# A nanobody interface on a plasmid stabilization system family protein

The target is a plasmid stabilization system family protein from the Brucella/Ochrobactrum group, and the sequence used may be one domain of it. The site is a largely helical surface near its N-terminus, and the binder is a 112-residue nanobody (VHH).

Target sequence: MTPFIRPAAQADLIEIGDYIAIDNPDRALSFIAEFKALIFSAIAVRPDSFPARPDLGEGLRVARHHRYLVFFTHNAERIEVLRILHGARDLQSILN

Starting design: EVQLVESGGGLVQAGGSLRLSCVASGITFNIYYNAWYRQPPGNERDWVATILAPFEFPADSVKGRFTVSRDNAKNTLYLQMNSLEPEDTATYYCWDRRSGIWGQGTLVTVSS

In silico complex, binder last:
């Protein structure tokens, strides 16, 4: 099942890369690659093994990568990555 | 000195294909983010597709028809355009986020 990265999550990835690249451009590149591995190797293979967060949205699940959280949903047809957010942010406000 | 040069544009019939190239000199493309944009005549510059290595993200309007890729050894970004439509007529630009540099553009005209 091939994950779909929503435009908002694409923008989140760009923002994360920009932030890291200020001090370490090579790390920005490797860090973005780690998100792809998490999404396409772990989430895509066993989406139900990740914690549900119904408090933040119906059907929402979360995967952690360092201080970032990858929010996704899945159904029989696809997995959708909705956002990739720093864990210290006001998630209720951002996700709604 | 950084320079981006697009090539491969031209006149093509609807339903046809073109492959655009963007060659960089004075900088390496492969930082983490490169993109293609286009500017239709008389309109604003629109996003077409992004490589955010290793992700590839096409805009909805070109999804399934356009594929972006790169060859780091040749310092070249590519845009493969298939099933072209008249609304794809535009000047196509490559953009490197790290340097902030735009190319000069290459004109694509799709006739009906």
């Amino acid at each position: 099942m091939t994950p779909f990265i929503r435009p908002a999550a694409q923008a989140d990835l760009i923002e994360i890369g920009d932030y890291i690249a200020i001090d370490n451009p090579d790390r920005a590149l490797s860090f973005i690659a780690e998100f792809k591995a998490l999404i396409f190797s772990a989430i895509a293979v066993r989406p139900d093994s990740f914690p549900a967060r119904p408090d933040l949205g119906e059907g929402l699940r979360v995967a952690r990568h360092h201080r970032y959280l990858v929010f996704f949903t899945h159904n029989a047809e696809r997995i959708e990555v909705l956002r990739i957010l720093h864990g210290a942010r006001d998630l209720q406000s951002i996700l709604n | 000195e950084v320079q981006l040069v697009e090539s491969g544009g031209g006149l093509v019939q609807a339903g046809g294909s073109l492959r655009l190239s963007c060659v960089a000199s004075g900088i390496t493309f492969n930082i983490y983010y490169n993109a293609w944009y286009r500017q239709p005549p008389g309109n604003e510059r629109d996003w077409v597709a992004t490589i955010l290595a290793p992700f590839e993200f096409p805009a909805d309007s070109v999804k399934g028809r356009f594929t972006v890729s790169r060859d780091n050894a040749k310092n070249t970004l590519y845009l493969q355009m298939n099933s072209l439509e008249p609304e794809d007529t535009a000047t196509y630009y490559c953009w490197d986020r790290r340097s902030g540099i735009w190319g000069q553009g290459t004109l694509v005209t799709v006739s009906s």

Residues are numbered sequentially along each chain, not by an antibody scheme. All structures and changes in binding are computed, and none is confirmed by measurement.

At the start, binder CDR2 residues L52, F55 and F57 cover a hydrophobic patch that includes target I5, L13, I14, I32 and F40, while binder P54 lies against target K36. Binder Y32 (CDR1) and R97 (CDR3) both engage target D18. Each step modifies the running best and is compared with it.

## The hydrophobic patch and target D18

Step 1 makes Y32->I, F57->V and R97->L, which together appear to strongly disfavor predicted binding. Previously, binder Y32 hydrogen-bonds to target D18, binder R97 forms a salt bridge with it, and binder F57 touches target I5 and Q10. The variant has no reliable pose. Leaving the aspartate without either polar partner is a plausible cost.

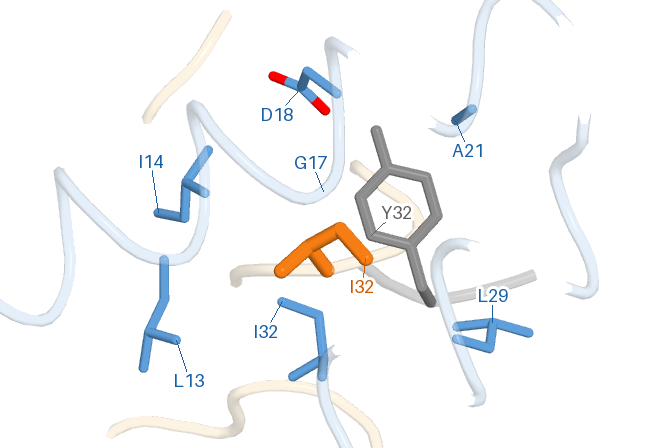
Binder Y32->I near target G17, D18, A21 and L29, with the old side chain gray, the new one orange and target residues blue. Each close-up shows one of several predicted models, with close polar atoms joined by dashes; the discussion ignores those that don't recur across predictions.

Step 2 combines Y33->F, L52->W and P54->E, and per the model probably lowers affinity. Binder Y33 rests on target I14, binder L52 sits among target L13, I14 and I32, and binder P54 meets target I32, A33 and K36. The variant cannot be placed with confidence. Tryptophan may be too bulky for the leucine's space, although its effect is not isolated.

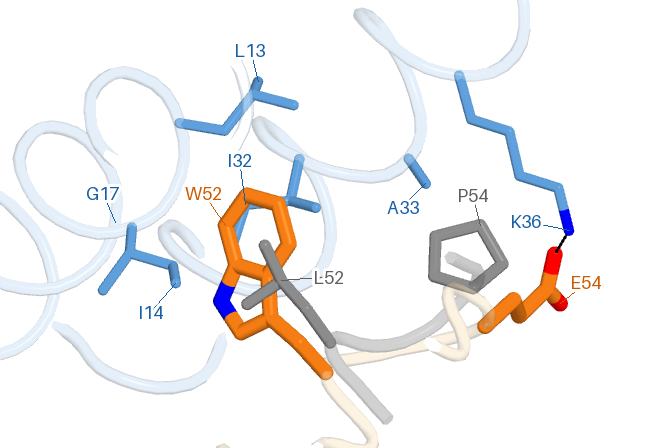
Binder L52->W and P54->E with target L13, I14, I32 and K36.

Step 3 introduces Y32->A, P54->I and F55->L; predicted affinity decreases sharply. The substitutions remove the binder rings that cover target G17 to L29 and the patch around target I5, L13 and F40. With no dependable pose, lost packing is only a likely explanation.

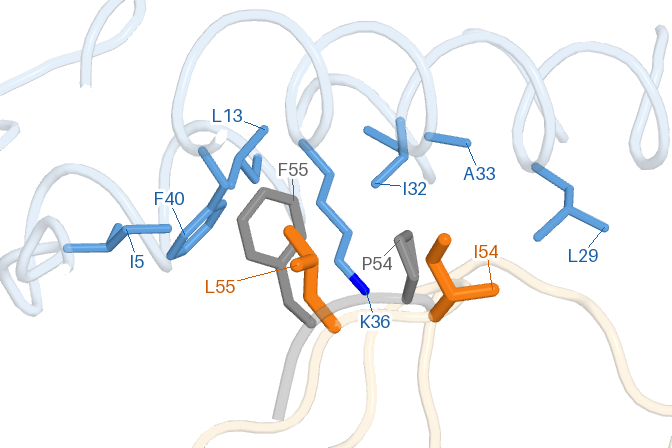
Binder F55->L and P54->I with target I5, L13, I32, K36 and F40.

In step 4, the variant with Y32->L, F55->Y and R97->K is predicted to be strongly affinity-lowering. It removes the binder Y32 hydrogen bond, changes the cation facing target D18 and adds a hydroxyl to a ring in mostly nonpolar surroundings. Its placement is uncertain, and any of these could contribute.

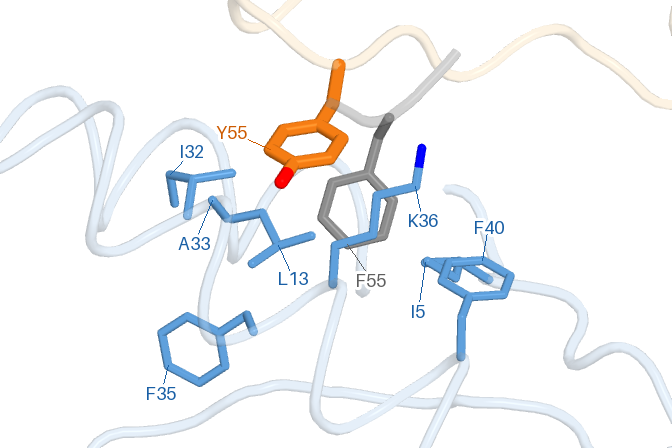
Binder F55->Y with target I5, L13, I32, F35 and F40.

Step 5 makes Y33->H, which on its own appears to favor predicted binding. The histidine keeps the tyrosine's contact with target I14 and adds a hydrogen bond to target D18. Meanwhile, binder Y32 loses its bond to D18 and binder F55 loses contact with target F40. The smaller ring seems well placed to present a donor to the carboxylate. H33 is carried forward in the new running best.

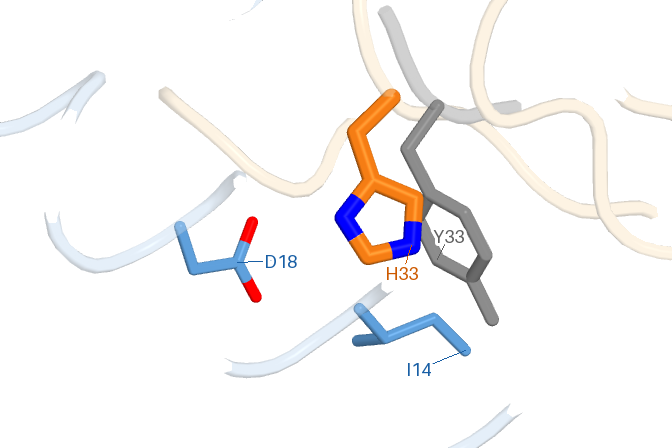
Binder Y33->H with target I14 and D18.

## The CDR1 and CDR2 contact surfaces

Step 6 combines Y32->W, H33->R and F57->N, and per the model probably lowers affinity by a large margin. Two larger side chains replace binder Y32, which lies on target G17, A28 and L29, and binder H33, which bonds to target D18. Binder F57 also gives up the ring that touches target Q10. Crowding is possible, but no trustworthy pose is available to show it.

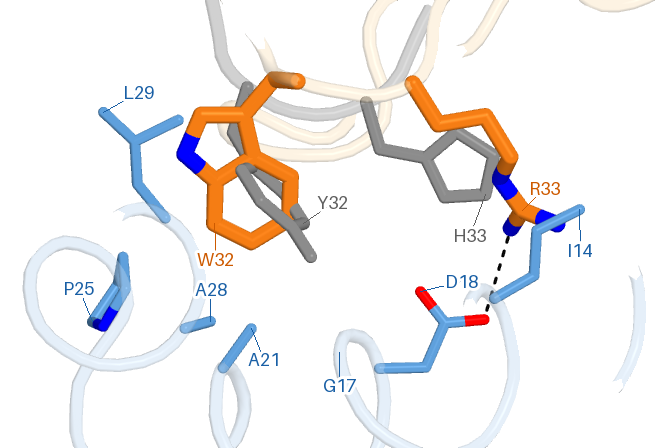
Binder Y32->W and H33->R with target I14, G17, D18, A28 and L29.

Step 7 introduces L52->M, A53->T and R97->L; computed affinity falls far below the running best. Binder A53 only grazes target L29 and I32, whereas binder L52 is well packed and R97 pairs with target D18. The complex is not confidently modelled, so altered packing cannot be separated from the loss of charge.

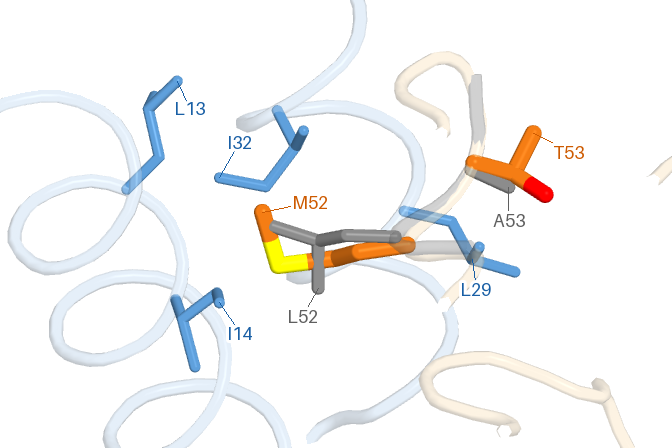
Binder L52->M and A53->T with target L13, I14, L29 and I32.

In step 8, Y32->H, P54->T and F55->D are predicted to be strongly affinity-lowering as a set. No convincing pose emerges. Binder F55 contacts target I5, L13, I32, F35 and K36, and an aspartate in this largely hydrophobic setting would be costly to bury.

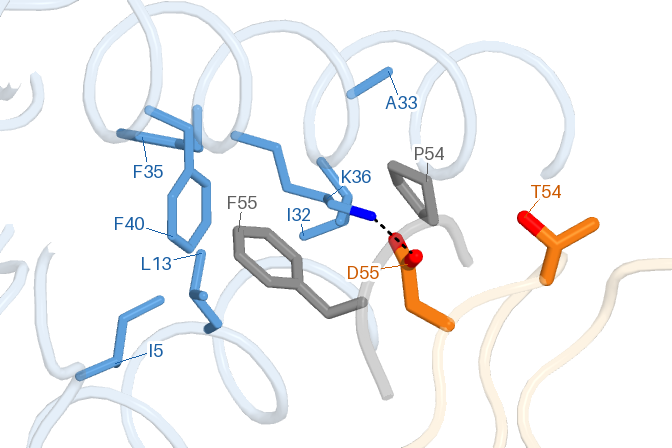
Binder F55->D and P54->T with target I5, L13, I32, F35 and K36.

Step 9 makes H33->R, L52->I and F57->R, which together appear to weaken predicted binding greatly. The variant, again without a reliable pose, replaces the histidine bonded to target D18 and changes the branching of the side chain against target L13, I14 and I32. It also puts two long cations beside a nonpolar patch, which may suit it poorly.

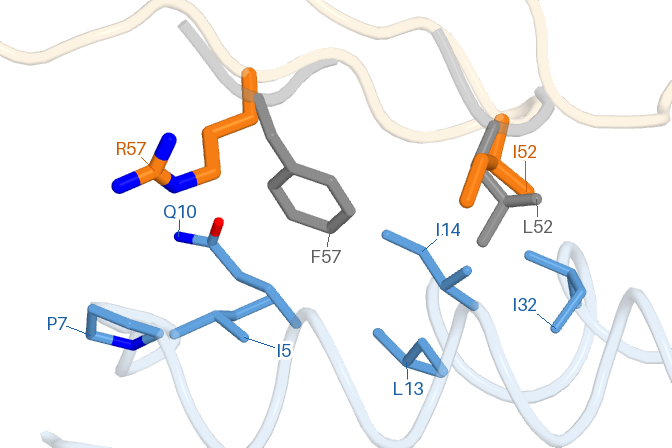
Binder F57->R and L52->I, laid onto the earlier design's pose, with target I5, Q10, L13, I14 and I32.

Step 10 makes A53->I alone, which per the model probably lowers affinity. The alanine's glancing contacts become real packing against target L29. Binder Y32 also regains its hydrogen bond to target D18, and binder F55 its contact with target F40. These gains do not explain the decline, though a branched side chain may strain the loop.

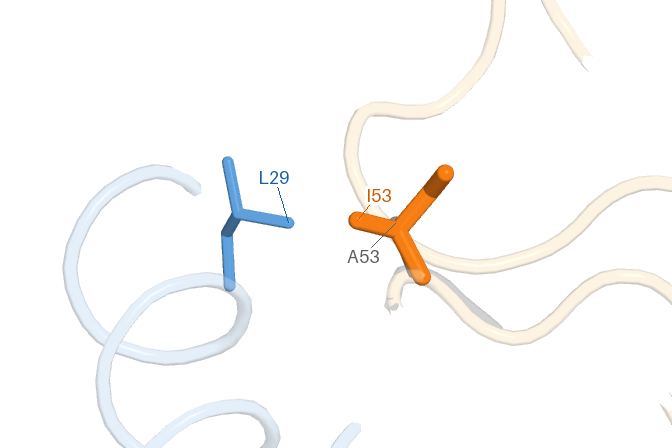
Binder A53->I with target L29.

Step 11 introduces H33->A, F55->L and R98->S; predicted affinity drops steeply. Binder A33 has no stable contact, and S98 loses the arginine's faint touch on target P25. Binder L55 reaches target I32, K36 and F40 but leaves I5, L13 and F35. Binder Y32 recovers its bond to target D18 and binder I31 meets target P25, evidently without making up the difference.

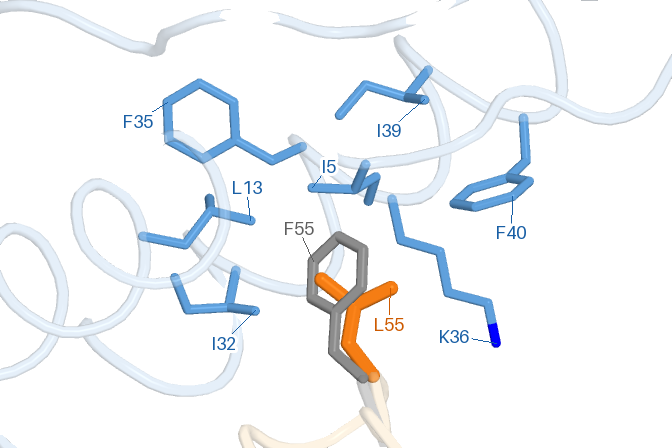
Binder F55->L with target I5, L13, I32, F35, K36 and F40.

In step 12, the variant with H33->L, L52->M and F55->L is predicted to be strongly affinity-lowering. Binder L33 makes no lasting contact, M52 loses target L13, and L55 touches only target K36 and F40. Binder P54 also loses its backbone hydrogen bond to target K36. Although binder R97 now meets target I14, CDR2 seems to have loosened from the patch, and like step 11 this suggests that leucine cannot fill the space of F55.

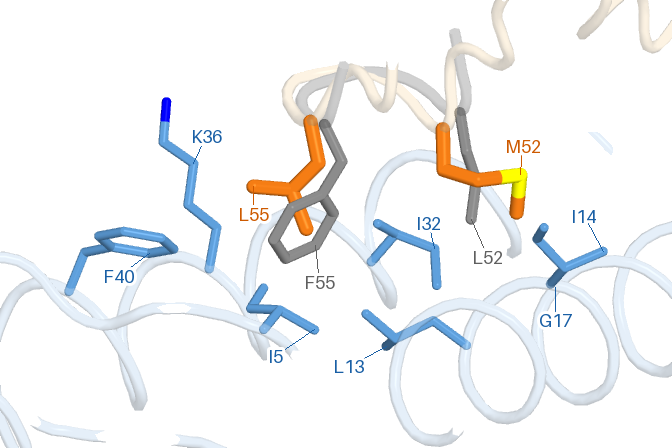
Binder F55->L and L52->M with target I5, L13, I14, I32, K36 and F40.

## The surface around target D26, L29 and K36

Step 13 makes I31->R, which on its own appears binding-neutral in the model. The isoleucine has no consistent target contact, and the arginine only brushes target D26 and L29. The charge is near a possible partner but forms no salt bridge. The substitution is not kept at this step.

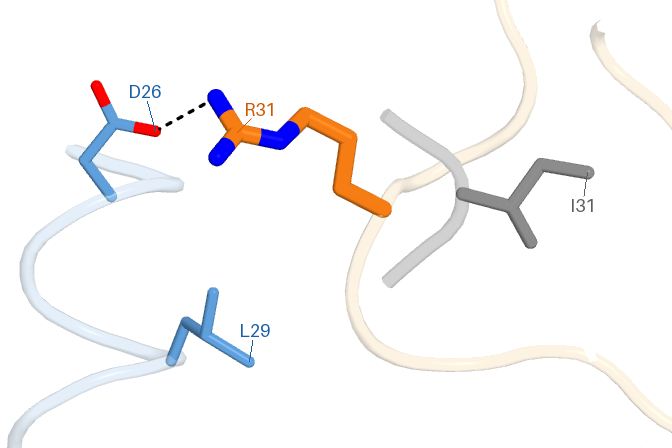
Binder I31->R with target D26 and L29.

Step 14 combines Y32->L, A53->G and P54->D, and per the model probably boosts affinity. Binder L32 keeps contact with target A28 and L29 but leaves G17, while binder G53 remains marginal. Binder D54 loses the proline's contacts with target I32 and A33 and retains the backbone hydrogen bond to K36. Its negative charge may complement that lysine, although no salt bridge is seen. Binder F57 gains contact with target I14 as binder H33 loses it.

No single substitution can be credited, and Y32->L also belongs to the step 4 variant, so context matters. All three enter the running best.

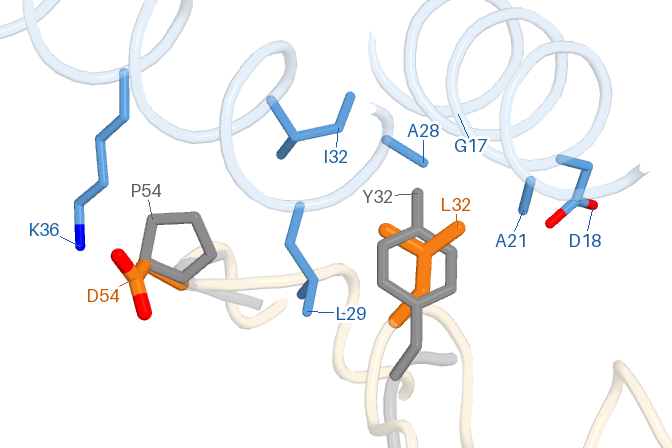
Binder Y32->L and P54->D with target G17, A28, L29, I32 and K36.

Step 15 introduces L32->H; predicted affinity decreases sharply. The histidine touches target G17, D18, A21 and A28 and hydrogen-bonds to D18, but gives up the leucine's contact with target L29. Nonpolar packing here may be worth more than another bond to an aspartate that already has partners. Leucine stays.

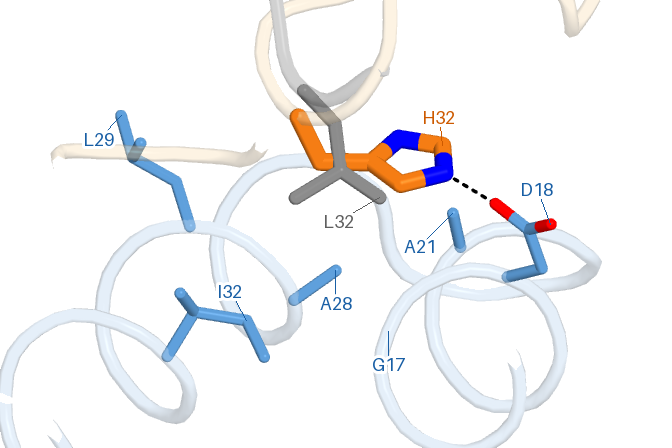
Binder L32->H with target G17, D18, A21, A28 and L29.

In step 16, F29->L, I31->R and R97->Q are together predicted to be affinity-enhancing. Binder position 29 has no steady contact before or after. Binder R31 now forms a salt bridge with target D26 and lies against target L29, while binder Q97 trades the salt bridge with target D18 for simple contact. Binder L32 also reaches target I32.

The new ion pair is a plausible contributor, but I31->R alone is neutral in the earlier background, so the gain belongs to the set. All three are carried forward.

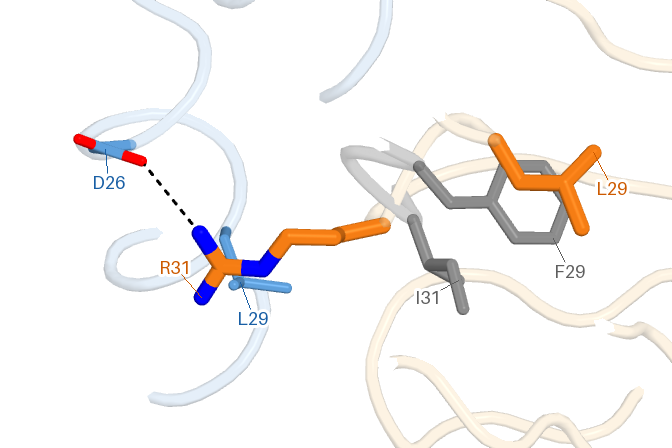
Binder I31->R and F29->L with target D26 and L29.

Step 17 makes L32->F, which on its own appears to strongly disfavor predicted binding. The ring keeps the leucine's contacts with target G17, A28, L29 and I32 and adds A21, but binder R31 loses contact with target L29. The contacts explain little of so large a drop. Together with step 15, the result suggests that a ring fits this position less well than leucine in these backgrounds. The running best is unchanged.

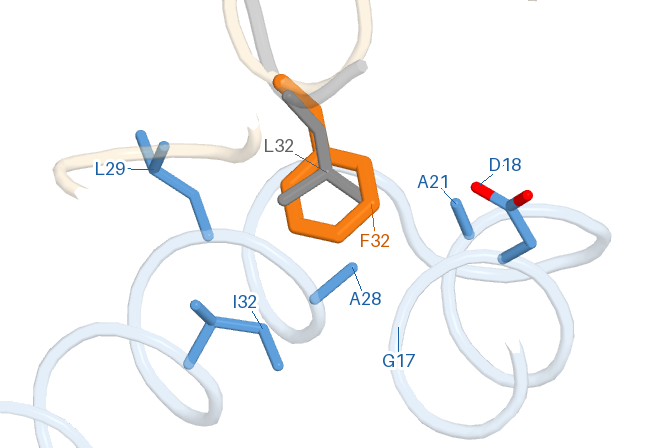
Binder L32->F with target G17, A21, A28, L29 and I32.

## The resulting interface

The best design overall comes from step 16. It carries F29->L, I31->R, Y32->L, Y33->H, A53->G, P54->D and R97->Q, has a confidently modelled interface and is predicted to bind far better than the start.

Final design: EVQLVESGGGLVQAGGSLRLSCVASGITLNRLHNAWYRQPPGNERDWVATILGDFEFPADSVKGRFTVSRDNAKNTLYLQMNSLEPEDTATYYCWDQRSGIWGQGTLVTVSS

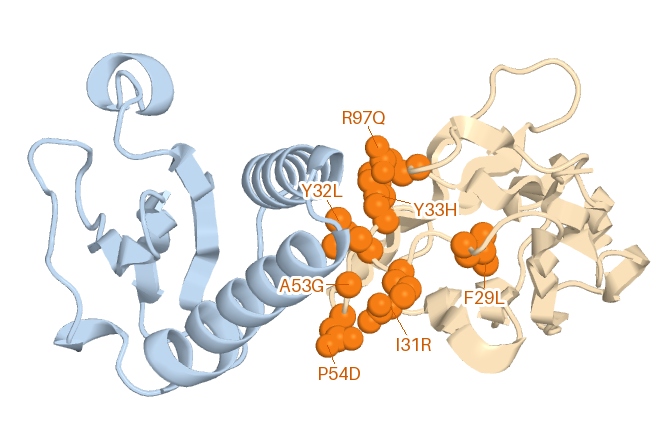
The whole final complex, with the target pale blue, the binder pale orange and side chains that differ from the start as orange spheres.

The predictions favor a hydrophobic CDR2 core. Binder L52 covers target L13, I14 and I32, binder F55 spans target I5, L13, I32, K36 and F40, and binder F57 meets target Q10 and I14. Every variant that alters these three fares worse, though always alongside other substitutions.

Around this core, the predictions favor histidine at binder position 33 to bond with target D18, and leucine at binder position 32 against target G17, A28, L29 and I32. With less direct support, they favor binder R31 opposite target D26, binder D54 beside target K36 and a small residue at binder position 53. Glutamine can serve at binder position 97 without a salt bridge.

The changes to avoid are histidine or phenylalanine in place of binder L32, isoleucine at binder position 53, and probably smaller or polar replacements for binder F55. Added contacts or hydrogen bonds do not by themselves improve predicted binding on this surface.